Student: The target is a post-transcriptional regulator from Bacillota, or possibly one domain of it: MGKDYSMNQSTFDFIIEYEKDIASGKLVTVDELIKLFEKSRYYNAIIKTYAKTPHSSIWYALKRSGNWERVKPGLYQRT

The starting antibody Fv is: VH: EVQLEESGGGLVTPGGSLRLSCAASGYTLSSYDMSWVRQTPEKRLEWVAFISHNGDYKSYPDTVKGRFTISRDDAKNTLYLQMSSLQSEDTAMYYCTREEEDSGDYWGRGTTLTVSS VL: QAVVTQESALTTSPGETVTLTCRSSTGAVALDDHANWVQEKPDHLFTGLIGATNSRSAGVPVRFSGSLIGGKAALTITGAQTEDEAIYFCALNYIRYVVFGGGTKLTVL

Backbone model:
Amino acid sequence: MGKDYSMNQSTFDFIIEYEKDIASGKLVTVDELIKLFEKSRYYNAIIKTYAKTPHSSIWYALKRSGNWERVKPGLYQRT
Amino acid sequence: EVQLEESGGGLVTPGGSLRLSCAASGYTLSSYDMSWVRQTPEKRLEWVAFISHNGDYKSYPDTVKGRFTISRDDAKNTLYLQMSSLQSEDTAMYYCTREEEDSGDYWGRGTTLTVSS
Amino acid sequence: QAVVTQESALTTSPGETVTLTCRSSTGAVALDDHANWVQEKPDHLFTGLIGATNSRSAGVPVRFSGSLIGGKAALTITGAQTEDEAIYFCALNYIRYVVFGGGTKLTVL
Repeated sequence: MGKDYSMNQSTFDFIIEYEKDIASGKLVTVDELIKLFEKSRYYNAIIKTYAKTPHSSIWYALKRSGNWERVKPGLYQRT
Repeated sequence: EVQLEESGGGLVTPGGSLRLSCAASGYTLSSYDMSWVRQTPEKRLEWVAFISHNGDYKSYPDTVKGRFTISRDDAKNTLYLQMSSLQSEDTAMYYCTREEEDSGDYWGRGTTLTVSS
Repeated sequence: QAVVTQESALTTSPGETVTLTCRSSTGAVALDDHANWVQEKPDHLFTGLIGATNSRSAGVPVRFSGSLIGGKAALTITGAQTEDEAIYFCALNYIRYVVFGGGTKLTVL
């Protein structure tokens, strides 16, 4: 794992790891995912210098993984 | 200087096939997700394909699913759109776009596809 | 499925502030819909302006800003200039598919 991840790379790596153990049909909110990301090893000193929350980055990670569907705004289901 | 250049458009009869290409320069294709967007003669924009940076996820609207395939060749810094079973409704100007944090920040100048008998 | 609706046309003058809106048939536009804005100028010149509701793309003048207002996505041009005459499209991103609005023709007189 490289040291100088962008926010988008860090959240993507987090989501790929997180989703591995999540059963099809499980529901999660973006807010829950943000909290888990911020407690993860992917949330490092460089990422903490960003002025904005990782909301859009987590959203983009969900899109890029292809393993989630939106149930309603802010709520996603593992496929 | 980021630039995207589409090519491969032309006149095709219904049922035909065609492959569009998008040559990227000024950046490394493998670092970005990419999309194809088309503008119809009625001037409406329609998203037609998305491919993730690593190629593992692709998506299409129902209108083209099963007929269009997006692909990337990162060694050639080139994006492709393979189109088959073309219909008159596919007539449009086709653009490739670079996705930056969920939006197409750079667009090519487009290549025209006309499907007509 | 979702229909995204924009004003067909708006007219403004140099120096004025104008706001373009983007409405979803499925309900209020949320941050999670990741509204983005694209400018089309003559001869099919498309430029991305705003992504993720309010994030300005590199090189885009600061007079362009994005927001959510009254359940709609909004593009505001503060101090419009004659070169801002263009067609502006919004798009909403629903993760697995993207829907564009019909575009707003902005005239600057």

Where do they meet?

Tutor: Every structure and outcome here is predicted, and nothing comes from binding measurements. Numbering is sequential along each chain; antibody residues are marked heavy or light, and unmarked ones are the target's. The antibody covers a helix bearing W59, Y60, K63 and R64, and strands bearing W68, E69, R70 and Y76, an aromatic and largely basic surface.

Student: What does light I95T do?

Tutor: This CDR-L3 isoleucine rests against W59, K63 and Y76. The design ranks lower than the starting one, which remains the parent. Its placement is uncertain, but threonine is probably too small and polar for those neighbours.

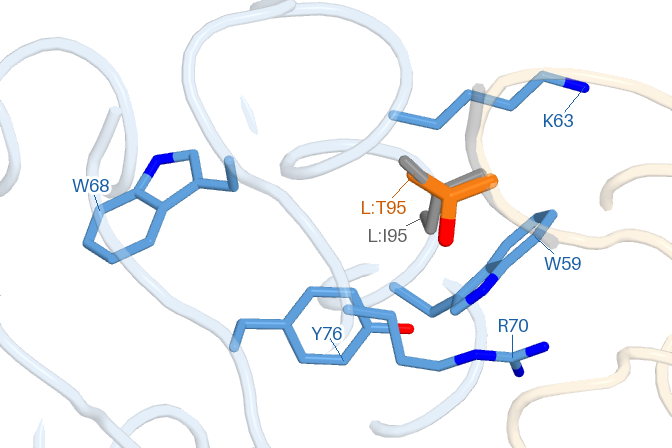
Light I95T is shown near W59, K63 and Y76, with the old side chain gray, the new orange and target residues blue. The close-ups each come from a single predicted structure, whose polar contacts are dashed; a bond that most other predictions lack is treated as absent in the text.

Student: And heavy Y57W?

Tutor: The tyrosine, in CDR-H2, lies against G66. Predicted affinity is far lower. No reliable pose emerges, so it is only a guess that tryptophan crowds this target loop.

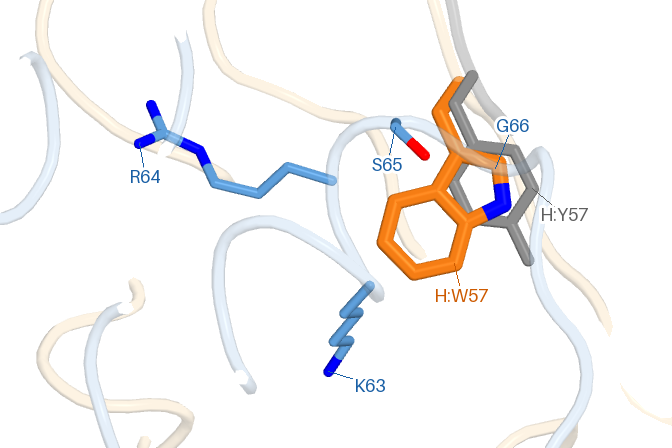
Heavy Y57W is laid onto the parent's pose beside K63, R64, S65 and G66.

Student: What about heavy H53E?

Tutor: This CDR-H2 histidine contacts F12 and hydrogen-bonds to R64. The design ranks about the same and is not kept. Glutamate finds no lasting contact, suggesting that the histidine's interactions contribute little here.

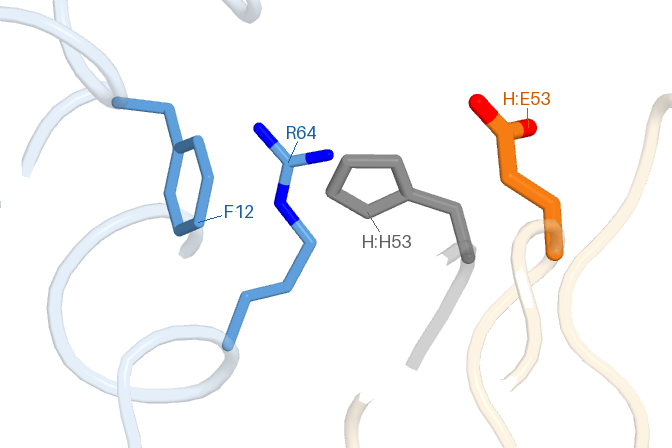
Heavy H53E appears with F12 and R64.

Student: And next door, heavy S52Q?

Tutor: Serine only grazes R64. The design is predicted to bind worse. Without a dependable pose the cause is unclear, though glutamine may need more room.

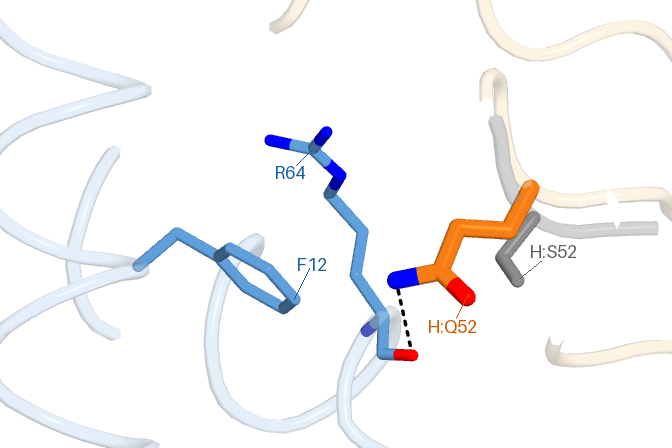
Heavy S52Q is drawn near F12 and R64.

Student: How does light D32I fare?

Tutor: This CDR-L1 aspartate forms a salt bridge with R70, touches P73, and hydrogen-bonds with W59, R70, G74 and Y76, partly through backbone atoms. Predicted affinity is lower. The pose is unresolved, but isoleucine cannot reproduce a carboxylate's polar bonds, which is the likely cost.

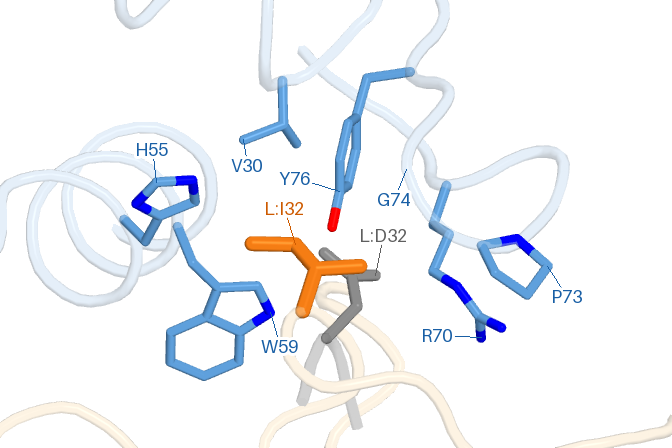
Light D32I is shown among W59, R70, P73, G74 and Y76.

Student: What about light I95L?

Tutor: Again, isoleucine touches W59, K63 and Y76. This design ranks far higher and becomes the parent. Leucine keeps those neighbours and adds L62, W68 and E69, although light D32 loses its salt bridge to R70. Branching farther from the backbone probably lets leucine fit the pocket between helix and strands.

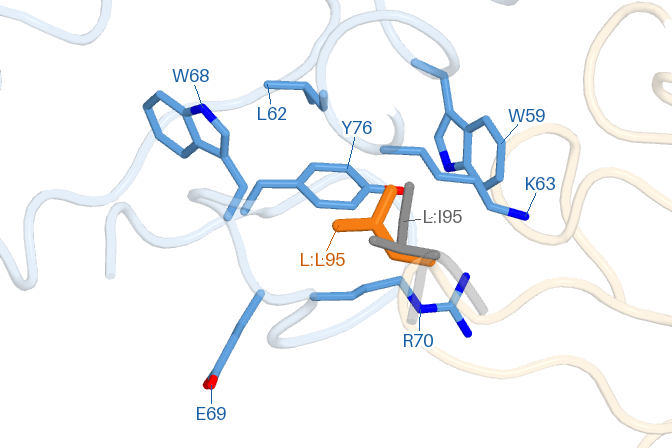
Light I95L appears with W59, L62, K63, W68, E69 and Y76.

Student: And heavy Y57R with light L95G?

Tutor: Tyrosine meets G66, while leucine occupies that pocket. The pair is predicted to bind far worse, and cannot be placed reliably. Glycine would leave the pocket empty, a plausible cause, but the arginine may contribute.

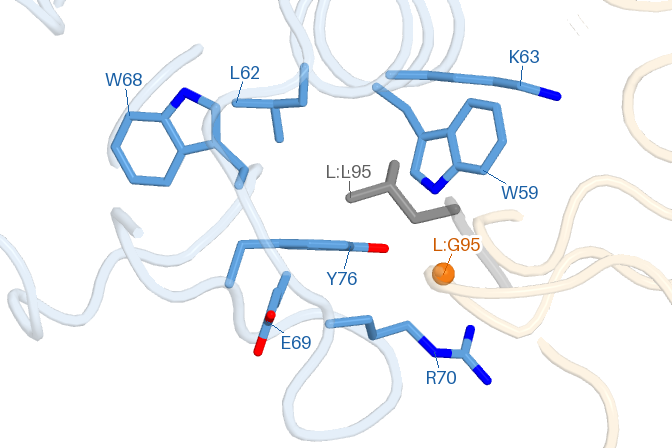
Light L95G is laid onto the parent's pose near W59, L62, W68 and Y76.

Student: What do heavy E101D and light N93Q do together?

Tutor: The CDR-H3 glutamate hydrogen-bonds to N8 and pairs with K52; the CDR-L3 asparagine touches W59. The design ranks lower. Both replacements keep those contacts, aspartate adding a backbone hydrogen bond to Y60 and glutamine a hydrogen bond to K63. However, heavy D102 loses its packing and salt bridge with K63, and light D32 its bond to H55. Those losses may outweigh the gains.

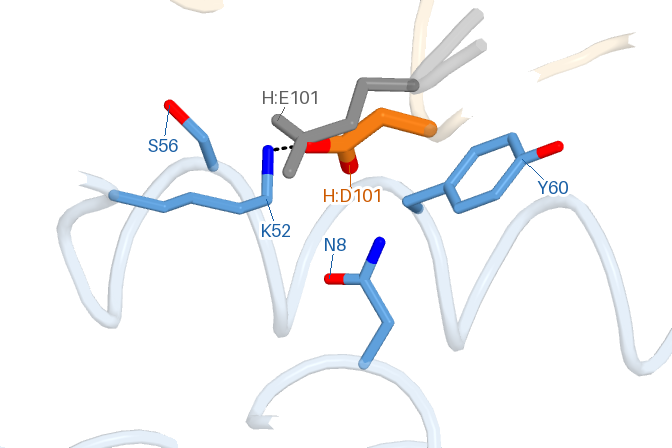
Heavy E101D is drawn with N8, K52, S56 and Y60.

Student: And heavy E101N alone?

Tutor: It replaces the same glutamate beside N8 and K52. Predicted affinity is lower. Neutral asparagine holds no stable contact, suggesting that the charge pairing with K52 matters.

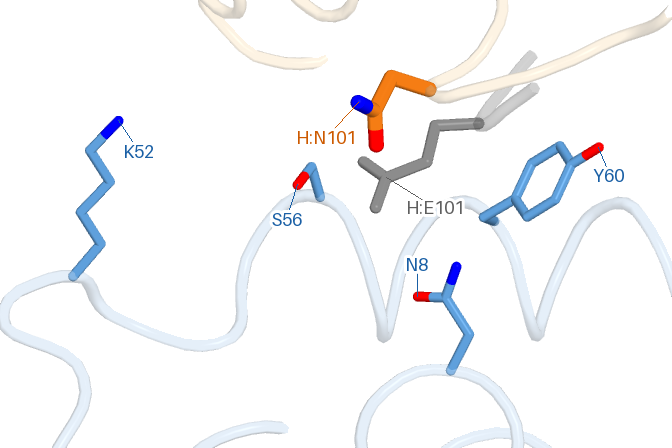
Heavy E101N is shown near N8, K52, S56 and Y60.

Student: How about heavy F50Y with light N93D?

Tutor: The CDR-H2 phenylalanine leans on K63, and the asparagine on W59. This design is predicted to bind better, and both changes carry forward. Those contacts persist, and aspartate adds a salt bridge to K63. That bridge plausibly helps, though neither change is tested alone.

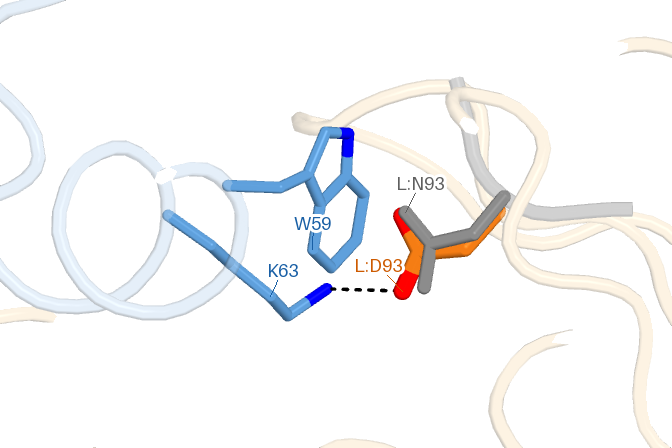
Light N93D appears beside W59 and K63.

Student: And heavy Y57V with light R96T?

Tutor: Tyrosine touches G66; the CDR-L3 arginine hydrogen-bonds to the backbone of G66 and W68 and lies along E69. The pair ranks lower. Valine still meets G66, but threonine merely brushes W68. Losing arginine's reach may be responsible, though valine could share the blame.

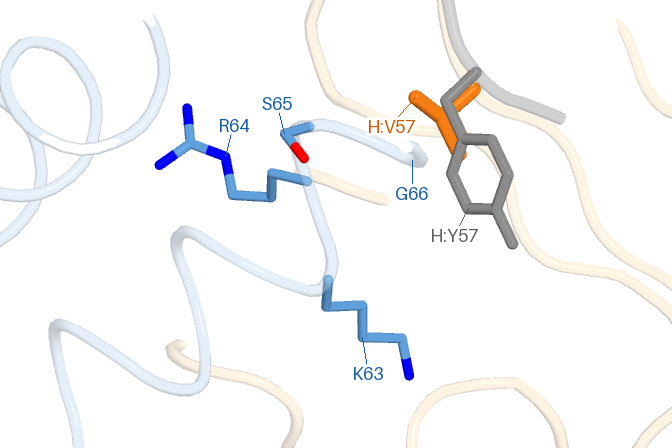
Heavy Y57V is drawn beside K63, R64, S65 and G66.

Student: What happens with heavy S31D and light L95R?

Tutor: The CDR-H1 serine scarcely reaches R64, and leucine fills its pocket. Predicted affinity is far lower. The antibody adopts a different pose, with aspartate grazing P73 and arginine against the target's Y50, its backbone bonded to that of A51. Possibly the largely hydrophobic pocket cannot accommodate the charge.

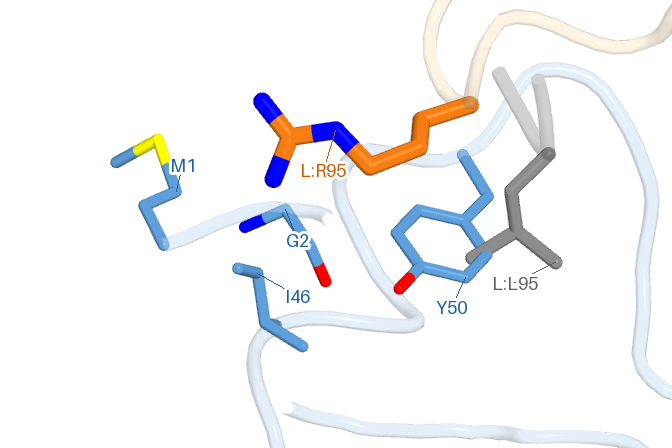
Light L95R is shown near the target's M1, G2, I46 and Y50, with the parent laid onto the new pose.

Student: And light L31R?

Tutor: This CDR-L1 leucine makes marginal contact with H55. Predicted affinity is essentially unchanged, so the parent stays. Arginine rests against H55 and hydrogen-bonds to it, but restraining a flexible side chain may cancel that gain.

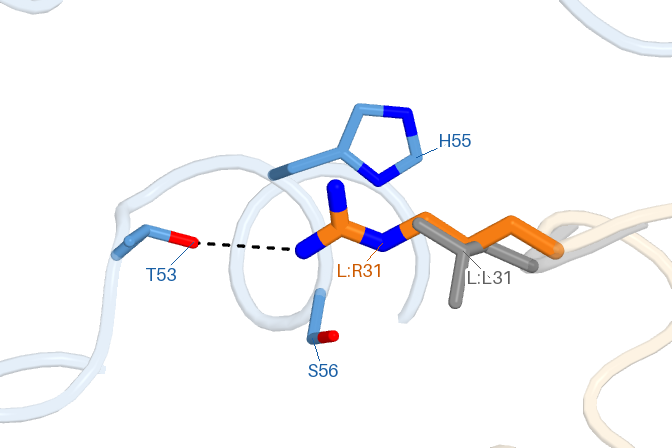
Light L31R appears with T53, H55 and S56.

Student: What about light D93I with light L95W?

Tutor: Aspartate touches W59 and pairs with K63, beside the pocket leucine. The design is predicted to bind worse. Isoleucine keeps only W59. Tryptophan gains R70 and hydrogen bonds with K63 and E69, but loses W68. Heavy-chain contacts shift too: heavy E101 gains a bond to S56, for instance, while heavy D33 loses its salt bridge to R64. Extra bulk and lost charge pairs may both hurt.

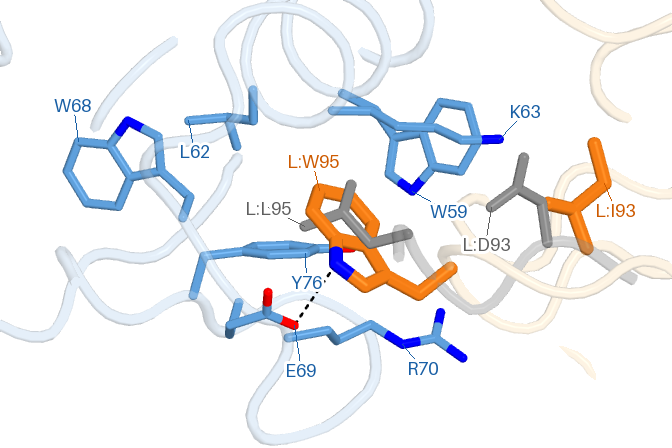
Light L95W and light D93I are drawn with W59, K63, W68, E69 and R70.

Student: And heavy Y57F with light L95M?

Tutor: The old residues contact G66 and the pocket, respectively. The design ranks about level with the parent, which stays. Phenylalanine retains G66, and methionine retains W59, L62, K63 and Y76 but not W68 or E69. Light R96 also loses E69, while heavy E101 gains a backbone bond to Y60. Similar size and hydrophobicity probably make this pair tolerable.

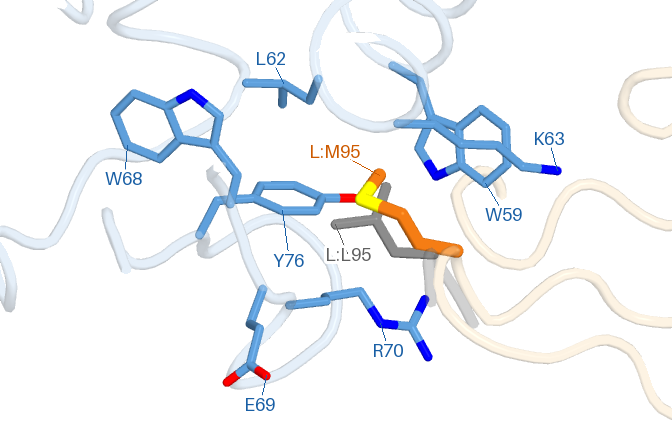
Light L95M is shown among W59, L62, K63, W68 and Y76.

Student: What if light L95M comes with heavy H53Q?

Tutor: Leucine sits in the pocket, and histidine against F12 and R64. This combination ranks lower. Methionine makes the same contacts as before; glutamine bonds to R64 but misses F12. Since heavy H53E also lost F12 without a clear penalty, the contacts don't readily explain this.

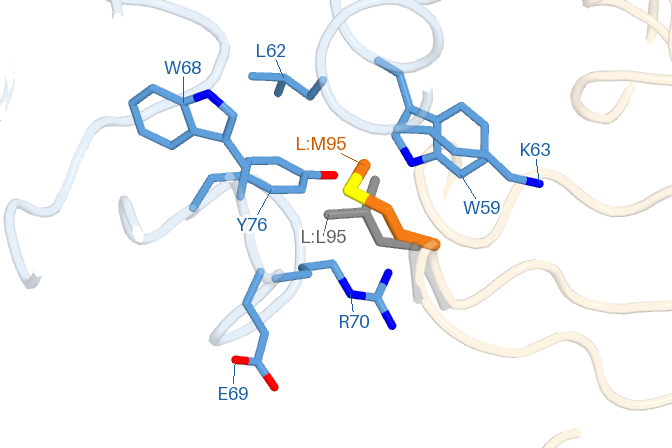
Light L95M appears with W59, L62, E69, R70 and Y76.

Student: And light H34R?

Tutor: This CDR-L1 histidine lies against S56 and W59. Predicted affinity is higher, and the change is kept. Arginine stays against W59 and hydrogen-bonds to S56, while heavy E101 loses some contact with N8. Arginine's length probably lets it cover the ring while reaching the serine.

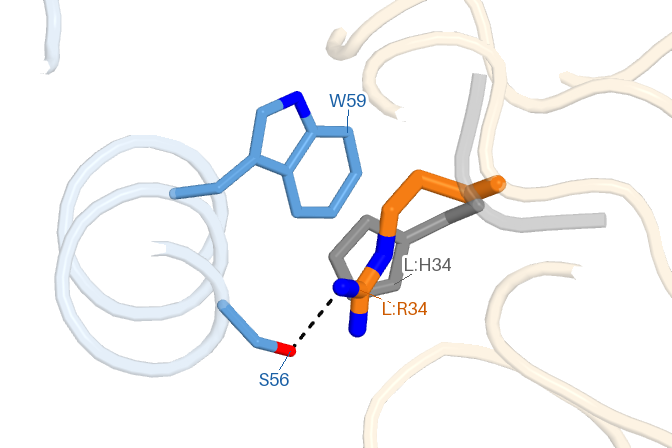
Light H34R is drawn beside S56 and W59.

Student: Which design is best overall?

Tutor: That one, which combines heavy F50Y with light H34R, light N93D and light I95L. Its interface is modelled confidently, and it is predicted to bind far better than the start: VH: EVQLEESGGGLVTPGGSLRLSCAASGYTLSSYDMSWVRQTPEKRLEWVAYISHNGDYKSYPDTVKGRFTISRDDAKNTLYLQMSSLQSEDTAMYYCTREEEDSGDYWGRGTTLTVSS VL: QAVVTQESALTTSPGETVTLTCRSSTGAVALDDRANWVQEKPDHLFTGLIGATNSRSAGVPVRFSGSLIGGKAALTITGAQTEDEAIYFCALDYLRYVVFGGGTKLTVL

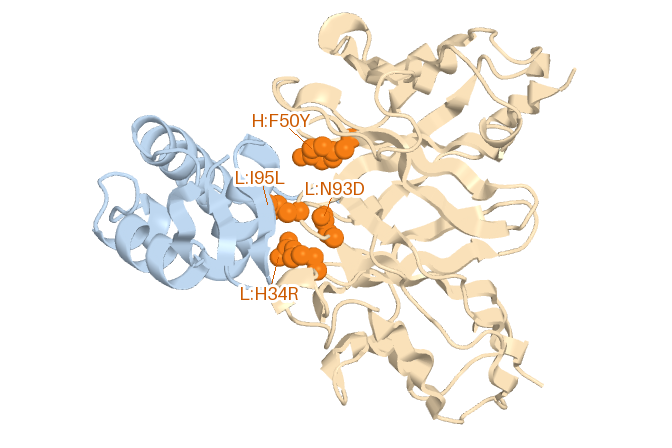
The final complex shows the target in pale blue, the binder in pale orange and the changed side chains as orange spheres.

Student: So what does this target want from a binder?

Tutor: Above all, the predictions favor a medium-sized hydrophobic residue at light 95, between W59, L62, W68 and Y76. Leucine ranks far above isoleucine, and methionine holds level in one pairing but not another.

Around that anchor they favor acidic side chains: heavy E101 facing K52, light D32 in its hydrogen-bond network, and light D93 facing K63, whose benefit appears together with heavy Y50. Heavy D33 and light D33 pair with R64 and R70, though neither is varied. Arginine suits light 34 and probably light 96, and a tyrosine or phenylalanine ring appears to suit heavy 57.

They disfavor tryptophan at heavy 57, glutamine at heavy 52, the neutral replacements tried at light 32 and heavy 101, and designs with a small, charged or very bulky residue at light 95.